Scientist: The target is a CHRD domain-containing protein from Chitinophaga, possibly just one domain of it: MQKLLLLLLATYLVCSSCSKYKDDSQRRKFVSMMLDSSFIIGEDPKAVVTYADPSEENPAGFPTLLVSGFSYNKLYYTFSITSTDSLLHPGTYVSGMSGNALTLLDSSSHILSANADQGAFSLTILSVKDSTVQGEFTATLVNETSGESHQLQRGAFRTNFSRQ

The starting binder is a nanobody: QVQLQESGGGLVQAGGSLRLSCAKSGRGYFIQMMGWFRQAPGKEREFVAAIQGIVRSNNYADSVKGRFTILRDKGMNTAYLQMNSLEPEDTAVYYCAASRFDIESDEMFDFWGQGTQVTVSS

Co-folded model of the target and the binder:
Amino acid sequence: MQKLLLLLLATYLVCSSCSKYKDDSQRRKFVSMMLDSSFIIGEDPKAVVTYADPSEENPAGFPTLLVSGFSYNKLYYTFSITSTDSLLHPGTYVSGMSGNALTLLDSSSHILSANADQGAFSLTILSVKDSTVQGEFTATLVNETSGESHQLQRGAFRTNFSRQ
Amino acid sequence: QVQLQESGGGLVQAGGSLRLSCAKSGRGYFIQMMGWFRQAPGKEREFVAAIQGIVRSNNYADSVKGRFTILRDKGMNTAYLQMNSLEPEDTAVYYCAASRFDIESDEMFDFWGQGTQVTVSS
Repeated sequence: MQKLLLLLLATYLVCSSCSKYKDDSQRRKFVSMMLDSSFIIGEDPKAVVTYADPSEENPAGFPTLLVSGFSYNKLYYTFSITSTDSLLHPGTYVSGMSGNALTLLDSSSHILSANADQGAFSLTILSVKDSTVQGEFTATLVNETSGESHQLQRGAFRTNFSRQ
Repeated sequence: QVQLQESGGGLVQAGGSLRLSCAKSGRGYFIQMMGWFRQAPGKEREFVAAIQGIVRSNNYADSVKGRFTILRDKGMNTAYLQMNSLEPEDTAVYYCAASRFDIESDEMFDFWGQGTQVTVSS
């Protein structure tokens, strides 16, 4: 019932006259964003959800989503979200927690980051179904060398993930 | 900031075994790769082994393949180096290293431990 409802909502948003997808795992996998004024997109990100033992950084041992990949213009991206309970759920996650971070590495080895120490990262998981997660994100990234701020807007992703 | 602390070093006879441990503490970043490097007296620091989280791959220097095994816990909070069939040329200070990137390159390791001495006697 919930899978059918989400499929209907997804197909309605993409194509109001037809339903092309029966299962979220069949949809395109990508990460996209507007970094300052530049549109950036990559296909087929790598992703895992890990259920770690408790630690100082994650005392409850809650699951963490890790996503990384390259854009077509050679930007390396990586982001992580640690859930607030024993399952990865739809909801909004912010960089105030040490496990919630976004880092970009450009082809000139400049590092832009948003984490608990600098910048701001907000990610909303829209759905988790069929070993597929999708969401949207925004950030204020800090160049780790210069200290300059960069704005990330209209971040979006969909990825299959494996469990560890 | 992320901090790394090695343990398990010491003196061992040739042919023996040691297991090194590296514990991660601190916050701000999720670690996606951990590795081991070593530096013998008068030599440059060299790569030994690395283990990645997302790609799920282990890589070894040719000189240690088949003798050393890198291991990790599920959360990448602890890495281990199981060293078997130790030889006198394995004598070195062993350094734990960590990266927030899942890219295999010496230049991408952001965090380093202080090192632990391994001495292999004849």

Where does it sit?

Colleague: On target strands carrying Val48, Leu66, Tyr76, Thr78 and Ile111, bordered by loops carrying Glu57, Asn115 and Glu144. All three of the nanobody's binding loops, the CDRs, take part. Numbering is sequential along each chain, with no antibody scheme. All structures and binding effects here are computed predictions, not laboratory measurements. Each round is compared with the template, the best design so far.

Scientist: Does Glu104→Trp in the binder's CDR3 push predicted affinity up or down?

Colleague: Up, and the change enters the template. Neither side chain makes steady contact with the target, so the contacts don't explain the gain.

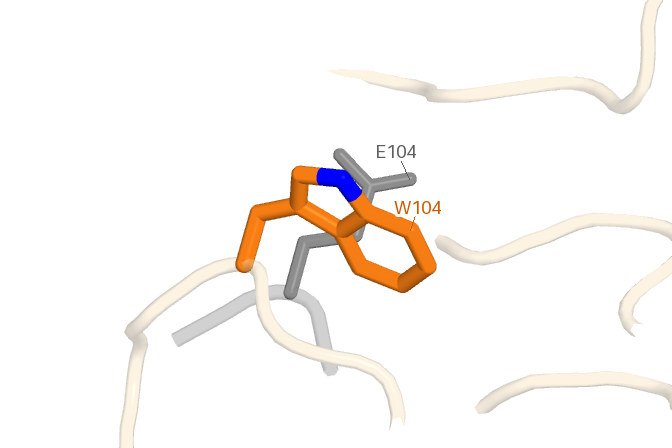
Glu104→Trp, with no target residue near enough to draw; close-ups show old side chains gray, new ones orange and target residues blue. The close-ups each come from a single predicted structure, whose polar contacts are dashed; the discussion ignores those that don't recur across predictions.

Scientist: If the template acquires Arg100→Glu in CDR3, which way would binding move?

Colleague: Sharply downward in the prediction, with no reliable pose. Arginine hydrogen-bonds to the target's Ser113 and forms a salt bridge with its Glu144. Reversing the charge probably turns that attraction into repulsion, and Arg100 stays.

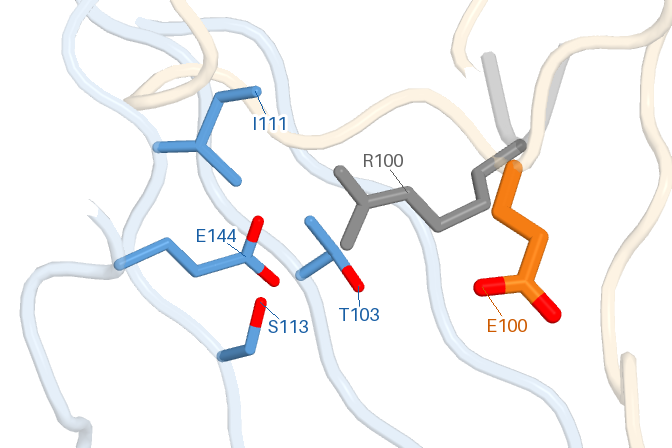
Arg100→Glu laid onto the earlier pose, with target Thr103, Ile111, Ser113 and Glu144.

Scientist: What does Gln32→Glu in CDR1 do to affinity?

Colleague: Greatly reduces it, as modelled, so the change is dropped. Glutamine hydrogen-bonds to the target's Thr78, while the variant cannot be placed with confidence. Glutamate is similar in shape, but charged and unable to donate a hydrogen bond, which may be costly in this template.

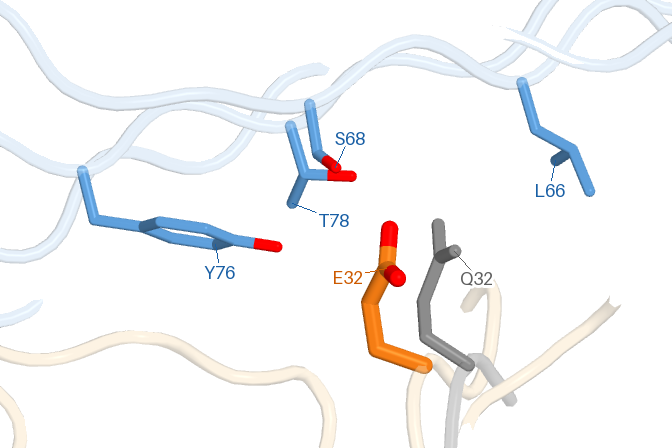
Gln32→Glu laid onto the earlier pose, with target Leu66, Ser68, Tyr76 and Thr78.

Scientist: Is it up or down for Tyr29→Ala in CDR1 together with Ile54→Asn in CDR2?

Colleague: Neither, the prediction suggests, and the template stands. Tyrosine's hydrogen bond to the target's Asn115 goes, and alanine only grazes target Glu57. Isoleucine lies against the target's Lys46, Ala47, Val48 and Leu66, of which asparagine keeps just Val48. New contacts may compensate: the binder's Gly28 backbone bonds to target Asn115, and its Lys74 meets target Tyr51.

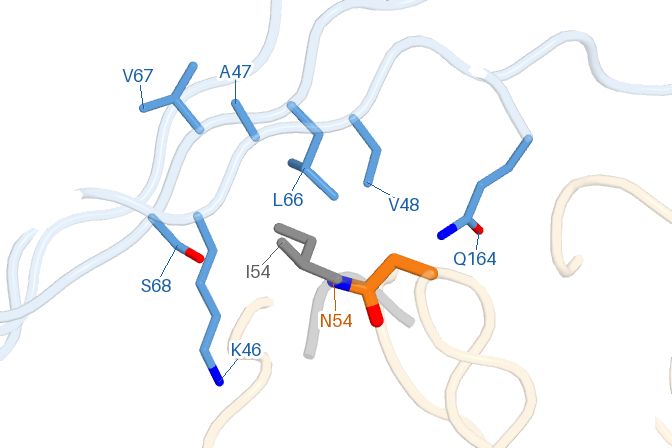
Ile54→Asn, with target Lys46, Ala47, Val48, Leu66, Val67, Ser68 and Gln164.

Scientist: Suppose the template takes Tyr29→Glu and, in CDR3, Asp102→Tyr. Where would binding go?

Colleague: Most likely far downward, and neither is kept. Tyr29 bonds to the target's Asn115 and the Asp102 backbone to its Tyr76, but the variant finds no dependable pose. Added negative charge near the target's acidic loops could be responsible, as could the bulky ring at 102. This round cannot separate them.

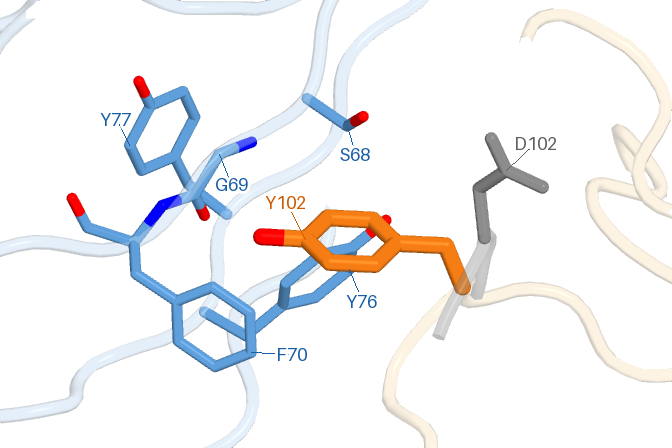
Asp102→Tyr laid onto the earlier pose, with target Ser68, Gly69, Phe70, Tyr76 and Tyr77.

Scientist: How does Phe30→Ile in CDR1 affect affinity?

Colleague: It raises predicted affinity a great deal, making a new template. Phenylalanine rests on the target's Thr64 and Leu66, whereas isoleucine rests on its Ser80 and Gly99. The binder also gains hydrogen bonds from Arg56 to target Ser162 and from framework Arg72 to target Gln164, which binder Lys74 now touches too. The smaller, branched side chain may let the whole nanobody settle more snugly.

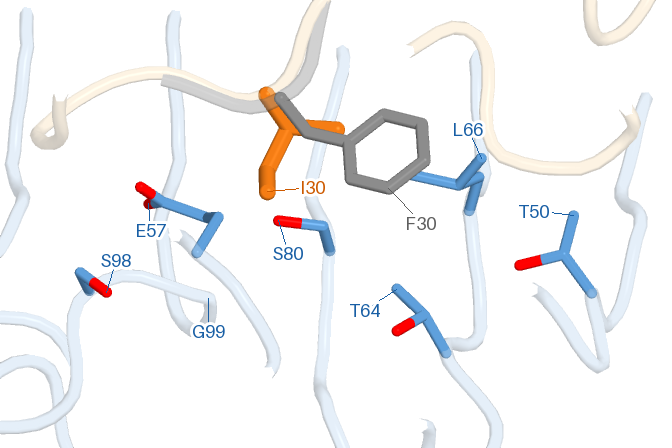
Phe30→Ile, with target Thr50, Glu57, Thr64, Leu66, Ser80, Ser98 and Gly99.

Scientist: Does Asp102→Gly send affinity up or down?

Colleague: Down, by the prediction, so aspartate remains. The backbone bond to the target's Tyr76 survives, as it needs no side chain. The binder's Gln32 gains contacts with target Leu66 and Tyr76, while its Arg56 loses the bond to target Ser162. That loss may count here, but the contacts give no clear cause.

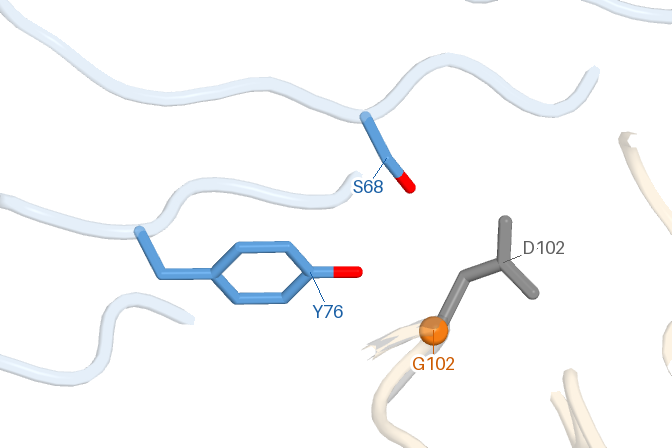
Asp102→Gly, with target Ser68 and Tyr76.

Scientist: If the present template acquires Gln32→Glu, which way would binding move?

Colleague: Steeply downward again in the model, and glutamine is retained. The bond to the target's Thr78 disappears, glutamate finds no steady partner, and the pose shifts. The binder's Gly53, Ile54 and Met108 lose their respective contacts with target Gln164, Ala47 and Leu105. In this setting, the charge seems to unsettle the wider interface.

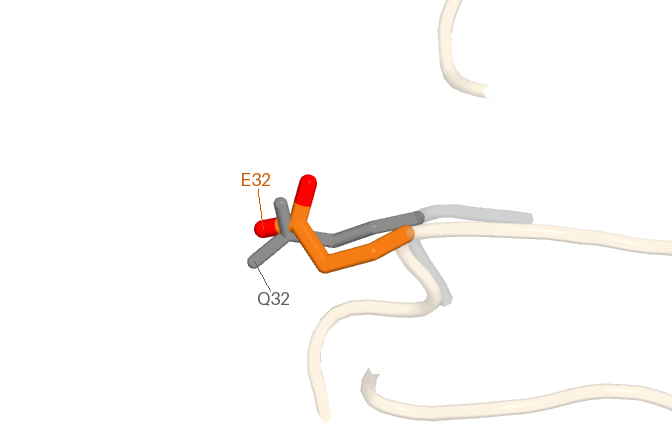
Gln32→Glu, with the old binder laid onto the new pose and no target residue near enough to draw.

Scientist: What does Ile54→Leu do to affinity?

Colleague: Leaves it about the same, as predicted, so the template holds. Both hydrophobic side chains cover the target's Lys46, Ala47 and Val48, but leucine trades target Leu66 and Val67 for Ser68. The binder's Gln32 picks up target Leu66 and Ser68, while its Gly53 loses a backbone bond to target Gln164. It looks like an even exchange.

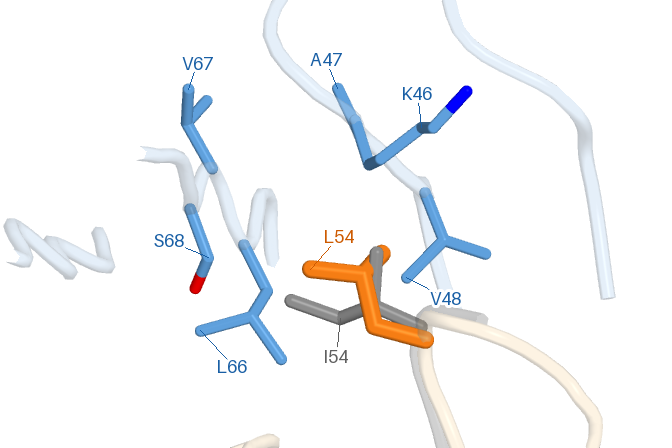
Ile54→Leu, with target Lys46, Ala47, Val48, Leu66, Val67 and Ser68.

Scientist: Is Arg27→Gly in CDR1 a push up or down?

Colleague: Down, in the prediction, and Arg27 stays. Arginine lies against the target's Glu56, whereas glycine merely brushes its Glu57 and Asp117. The binder's Tyr29 gains a bond to target Glu144, but its Gly26 and Arg56 lose theirs to target Glu56 and Ser162. A long, positive side chain plausibly suits this acidic loop.

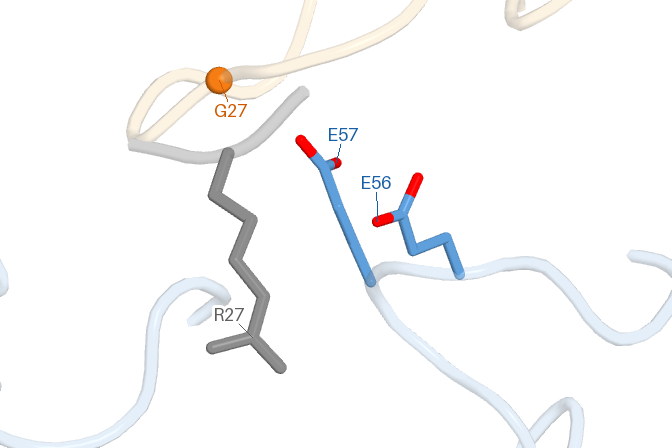
Arg27→Gly, with target Glu56 and Glu57.

Scientist: Suppose Phe101→Asn goes into CDR3. Where would binding move?

Colleague: Most likely far downward, with no trustworthy pose, so it is left out. The phenyl ring nestles against the target's Tyr76, Thr103, Leu105 and Ile111. A small polar amide probably cannot cover this largely hydrophobic patch.

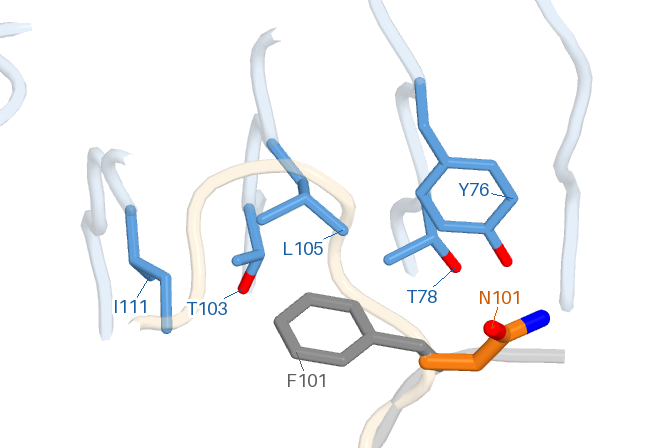
Phe101→Asn laid onto the earlier pose, with target Tyr76, Thr78, Thr103, Leu105 and Ile111.

Scientist: What do Ile54→Leu, Val55→Asp and Asp102→Gly do together?

Colleague: They raise predicted affinity, and all three join the template. Leu54 keeps the target's Lys46, Ala47, Val48 and Leu66 but releases Val67. Val55 touches target Lys46, whereas aspartate has no steady contact, and Gly102 preserves the backbone bond to target Tyr76. The binder's Arg27 gains target Glu57, its Gln32 gains target Leu66 and Ser68, and its Arg56 loses target Ser162.

Singly, the leucine is neutral and the glycine unfavorable. The aspartate is never tested alone, so the gain belongs to the combination.

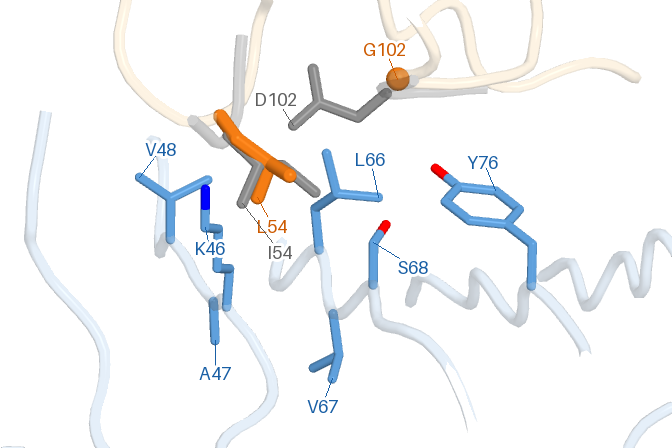
Ile54→Leu and Asp102→Gly, with target Lys46, Ala47, Val48, Leu66, Val67, Ser68 and Tyr76.

Scientist: Does Gly102→Ala push affinity up or down?

Colleague: Neither way, the model suggests, and glycine is kept. Both residues bond to the target's Tyr76 through the backbone. The added methyl group apparently fits but contributes nothing.

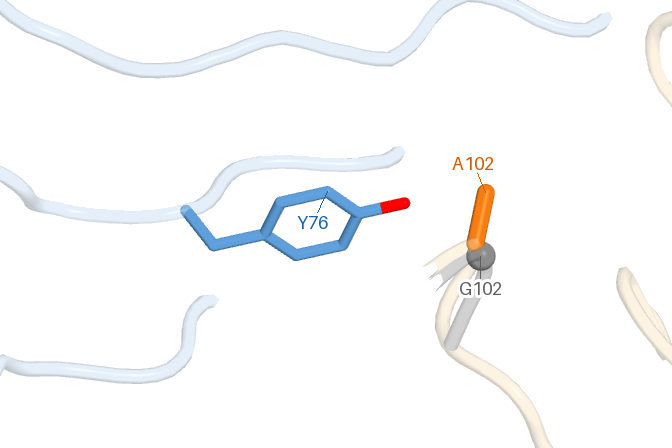
Gly102→Ala, with target Tyr76.

Scientist: And if the template acquires Gly102→Pro?

Colleague: Predicted binding stays about flat, and so glycine remains. Proline, which has no backbone NH, loses the bond to the target's Tyr76 and just skims its Ser68. The binder's Leu54 trades target Ala47 for Ser68, and its Phe101 gains target Leu104. Binder Lys24 loses a salt bridge to target Glu57, and binder Ile103 leaves target Phe70. The backbone bond thus seems dispensable, perhaps because proline's rigidity compensates.

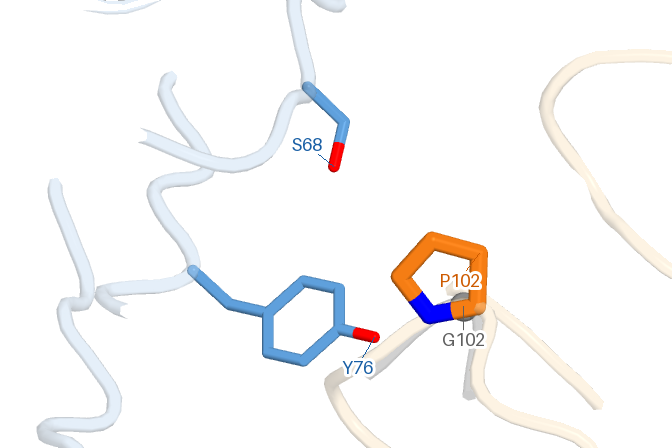
Gly102→Pro, with target Ser68 and Tyr76.

Scientist: What does Gly28→Thr in CDR1 do to affinity?

Colleague: Leaves it essentially alone in the prediction, so it is not adopted. Glycine's backbone bonds to the target's Glu57. Threonine instead touches target Asn115 and Asp117 and hydrogen-bonds to the latter, so one polar contact seems simply to replace another.

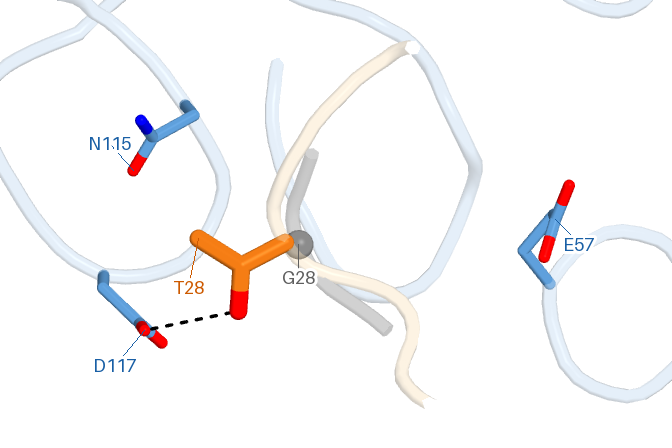
Gly28→Thr, with target Glu57, Asn115 and Asp117.

Scientist: Up or down for Gly28→Leu?

Colleague: Neither, as modelled, and the template is unchanged. The backbone bond to the target's Glu57 gives way to leucine leaning on its Asp117. There appears to be room here, but a charged surface offers a greasy side chain little reward.

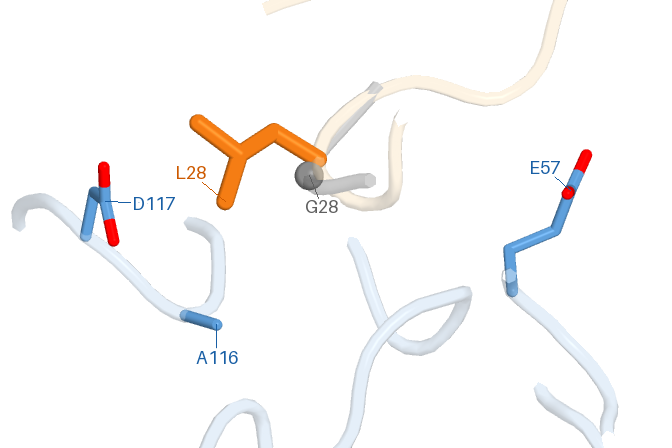
Gly28→Leu, with target Glu57, Ala116 and Asp117.

Scientist: If the template takes Gln32→Glu along with Gly53→Ala in CDR2, which way would binding move?

Colleague: Upward, the prediction says, and both are carried forward. By now Gln32 touches the target's Leu66 and hydrogen-bonds to its Ser68, Tyr76 and Thr78. Glutamate keeps all of these and also presses against Tyr76. Ala53 retains glycine's backbone bond to target Gln164, and the binder's Lys74 adds another to that residue.

Scientist: Why does glutamate fare differently here?

Colleague: Possibly because position 32 now sits among three hydroxyl groups, which can donate hydrogen bonds to a carboxylate. In the earlier templates, glutamine bonds only to target Thr78. Alanine may also steady CDR2, and neither change is tested alone in this template.

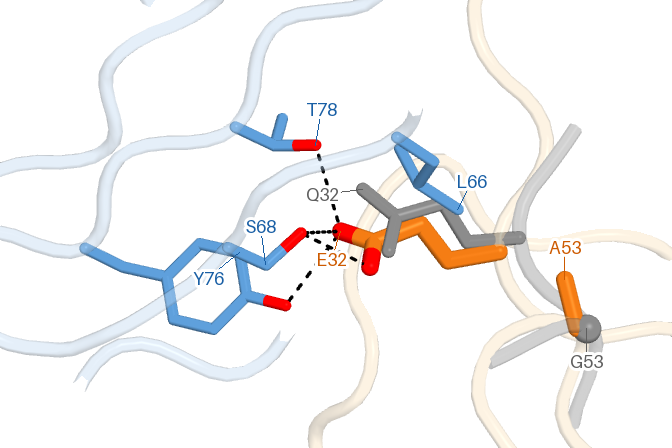
Gln32→Glu and Gly53→Ala, with target Leu66, Ser68, Tyr76 and Thr78.

Scientist: What do Gly26→Lys, Arg56→Thr and Phe101→Trp, one in each CDR, do to affinity?

Colleague: They greatly reduce it in the prediction, and none is kept. Gly26 hardly reaches the target's Glu57, while lysine forms a salt bridge with its Asp117. Arg56 grazes target Gln164, and threonine has no steady partner. Tryptophan covers the same target residues as phenylalanine: Tyr76, Thr103, Leu105 and Ile111. The binder's Leu54 gains target Val48, but its Gly28 and Lys74 lose backbone bonds to target Asn115 and Gln164. The larger ring might strain the fit, though no single change can be blamed.

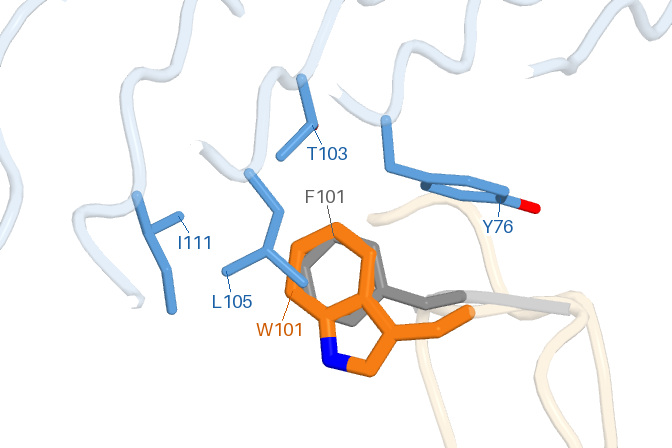
Phe101→Trp, with target Tyr76, Thr103, Leu105 and Ile111.

Scientist: Which design comes out best overall?

Colleague: The one carrying Phe30→Ile, Gln32→Glu, Gly53→Ala, Ile54→Leu, Val55→Asp, Asp102→Gly and Glu104→Trp. It is predicted to bind far better than the start, with a confidently modelled interface: QVQLQESGGGLVQAGGSLRLSCAKSGRGYIIEMMGWFRQAPGKEREFVAAIQALDRSNNYADSVKGRFTILRDKGMNTAYLQMNSLEPEDTAVYYCAASRFGIWSDEMFDFWGQGTQVTVSS

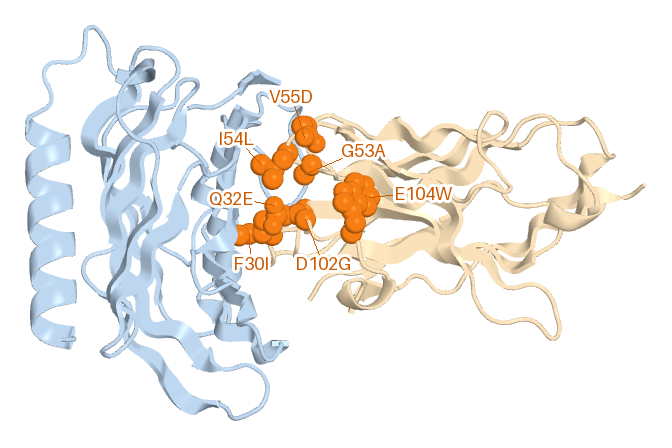
The final complex, with the target pale blue, the binder pale orange and side chains that differ from the start as orange spheres.

Scientist: So what does this target want from a binder?

Colleague: The predictions favor a CDR3 with phenylalanine at 101 on the target's Tyr76, Leu105 and Ile111, and arginine at 100 opposite its Glu144. The binder's Ile103 and Met108 extend that hydrophobic contact. In CDR1 they favor isoleucine over phenylalanine at 30, ending up against target Thr78, Phe79, Ser80 and Ala101, and arginine at 27 beside the acidic loop. Position 32 suits a hydrogen-bonding side chain facing target Ser68, Tyr76 and Thr78.

At the edge, leucine or isoleucine at binder position 54 covers target Lys46 and Ala47, while binder Ala53, Arg72 and Lys74 hold target Gln164. Position 28 is tolerant, and 102 accepts glycine, alanine or proline in the later template. Tryptophan is favored at 104, for no evident reason.

The predictions argue against a negative charge at 100, a small polar residue at 101 and glycine at 27. They also disfavor glutamate at 32 as a lone change in the earlier templates; it succeeds only alongside Ala53, with the target's hydroxyl groups already around it.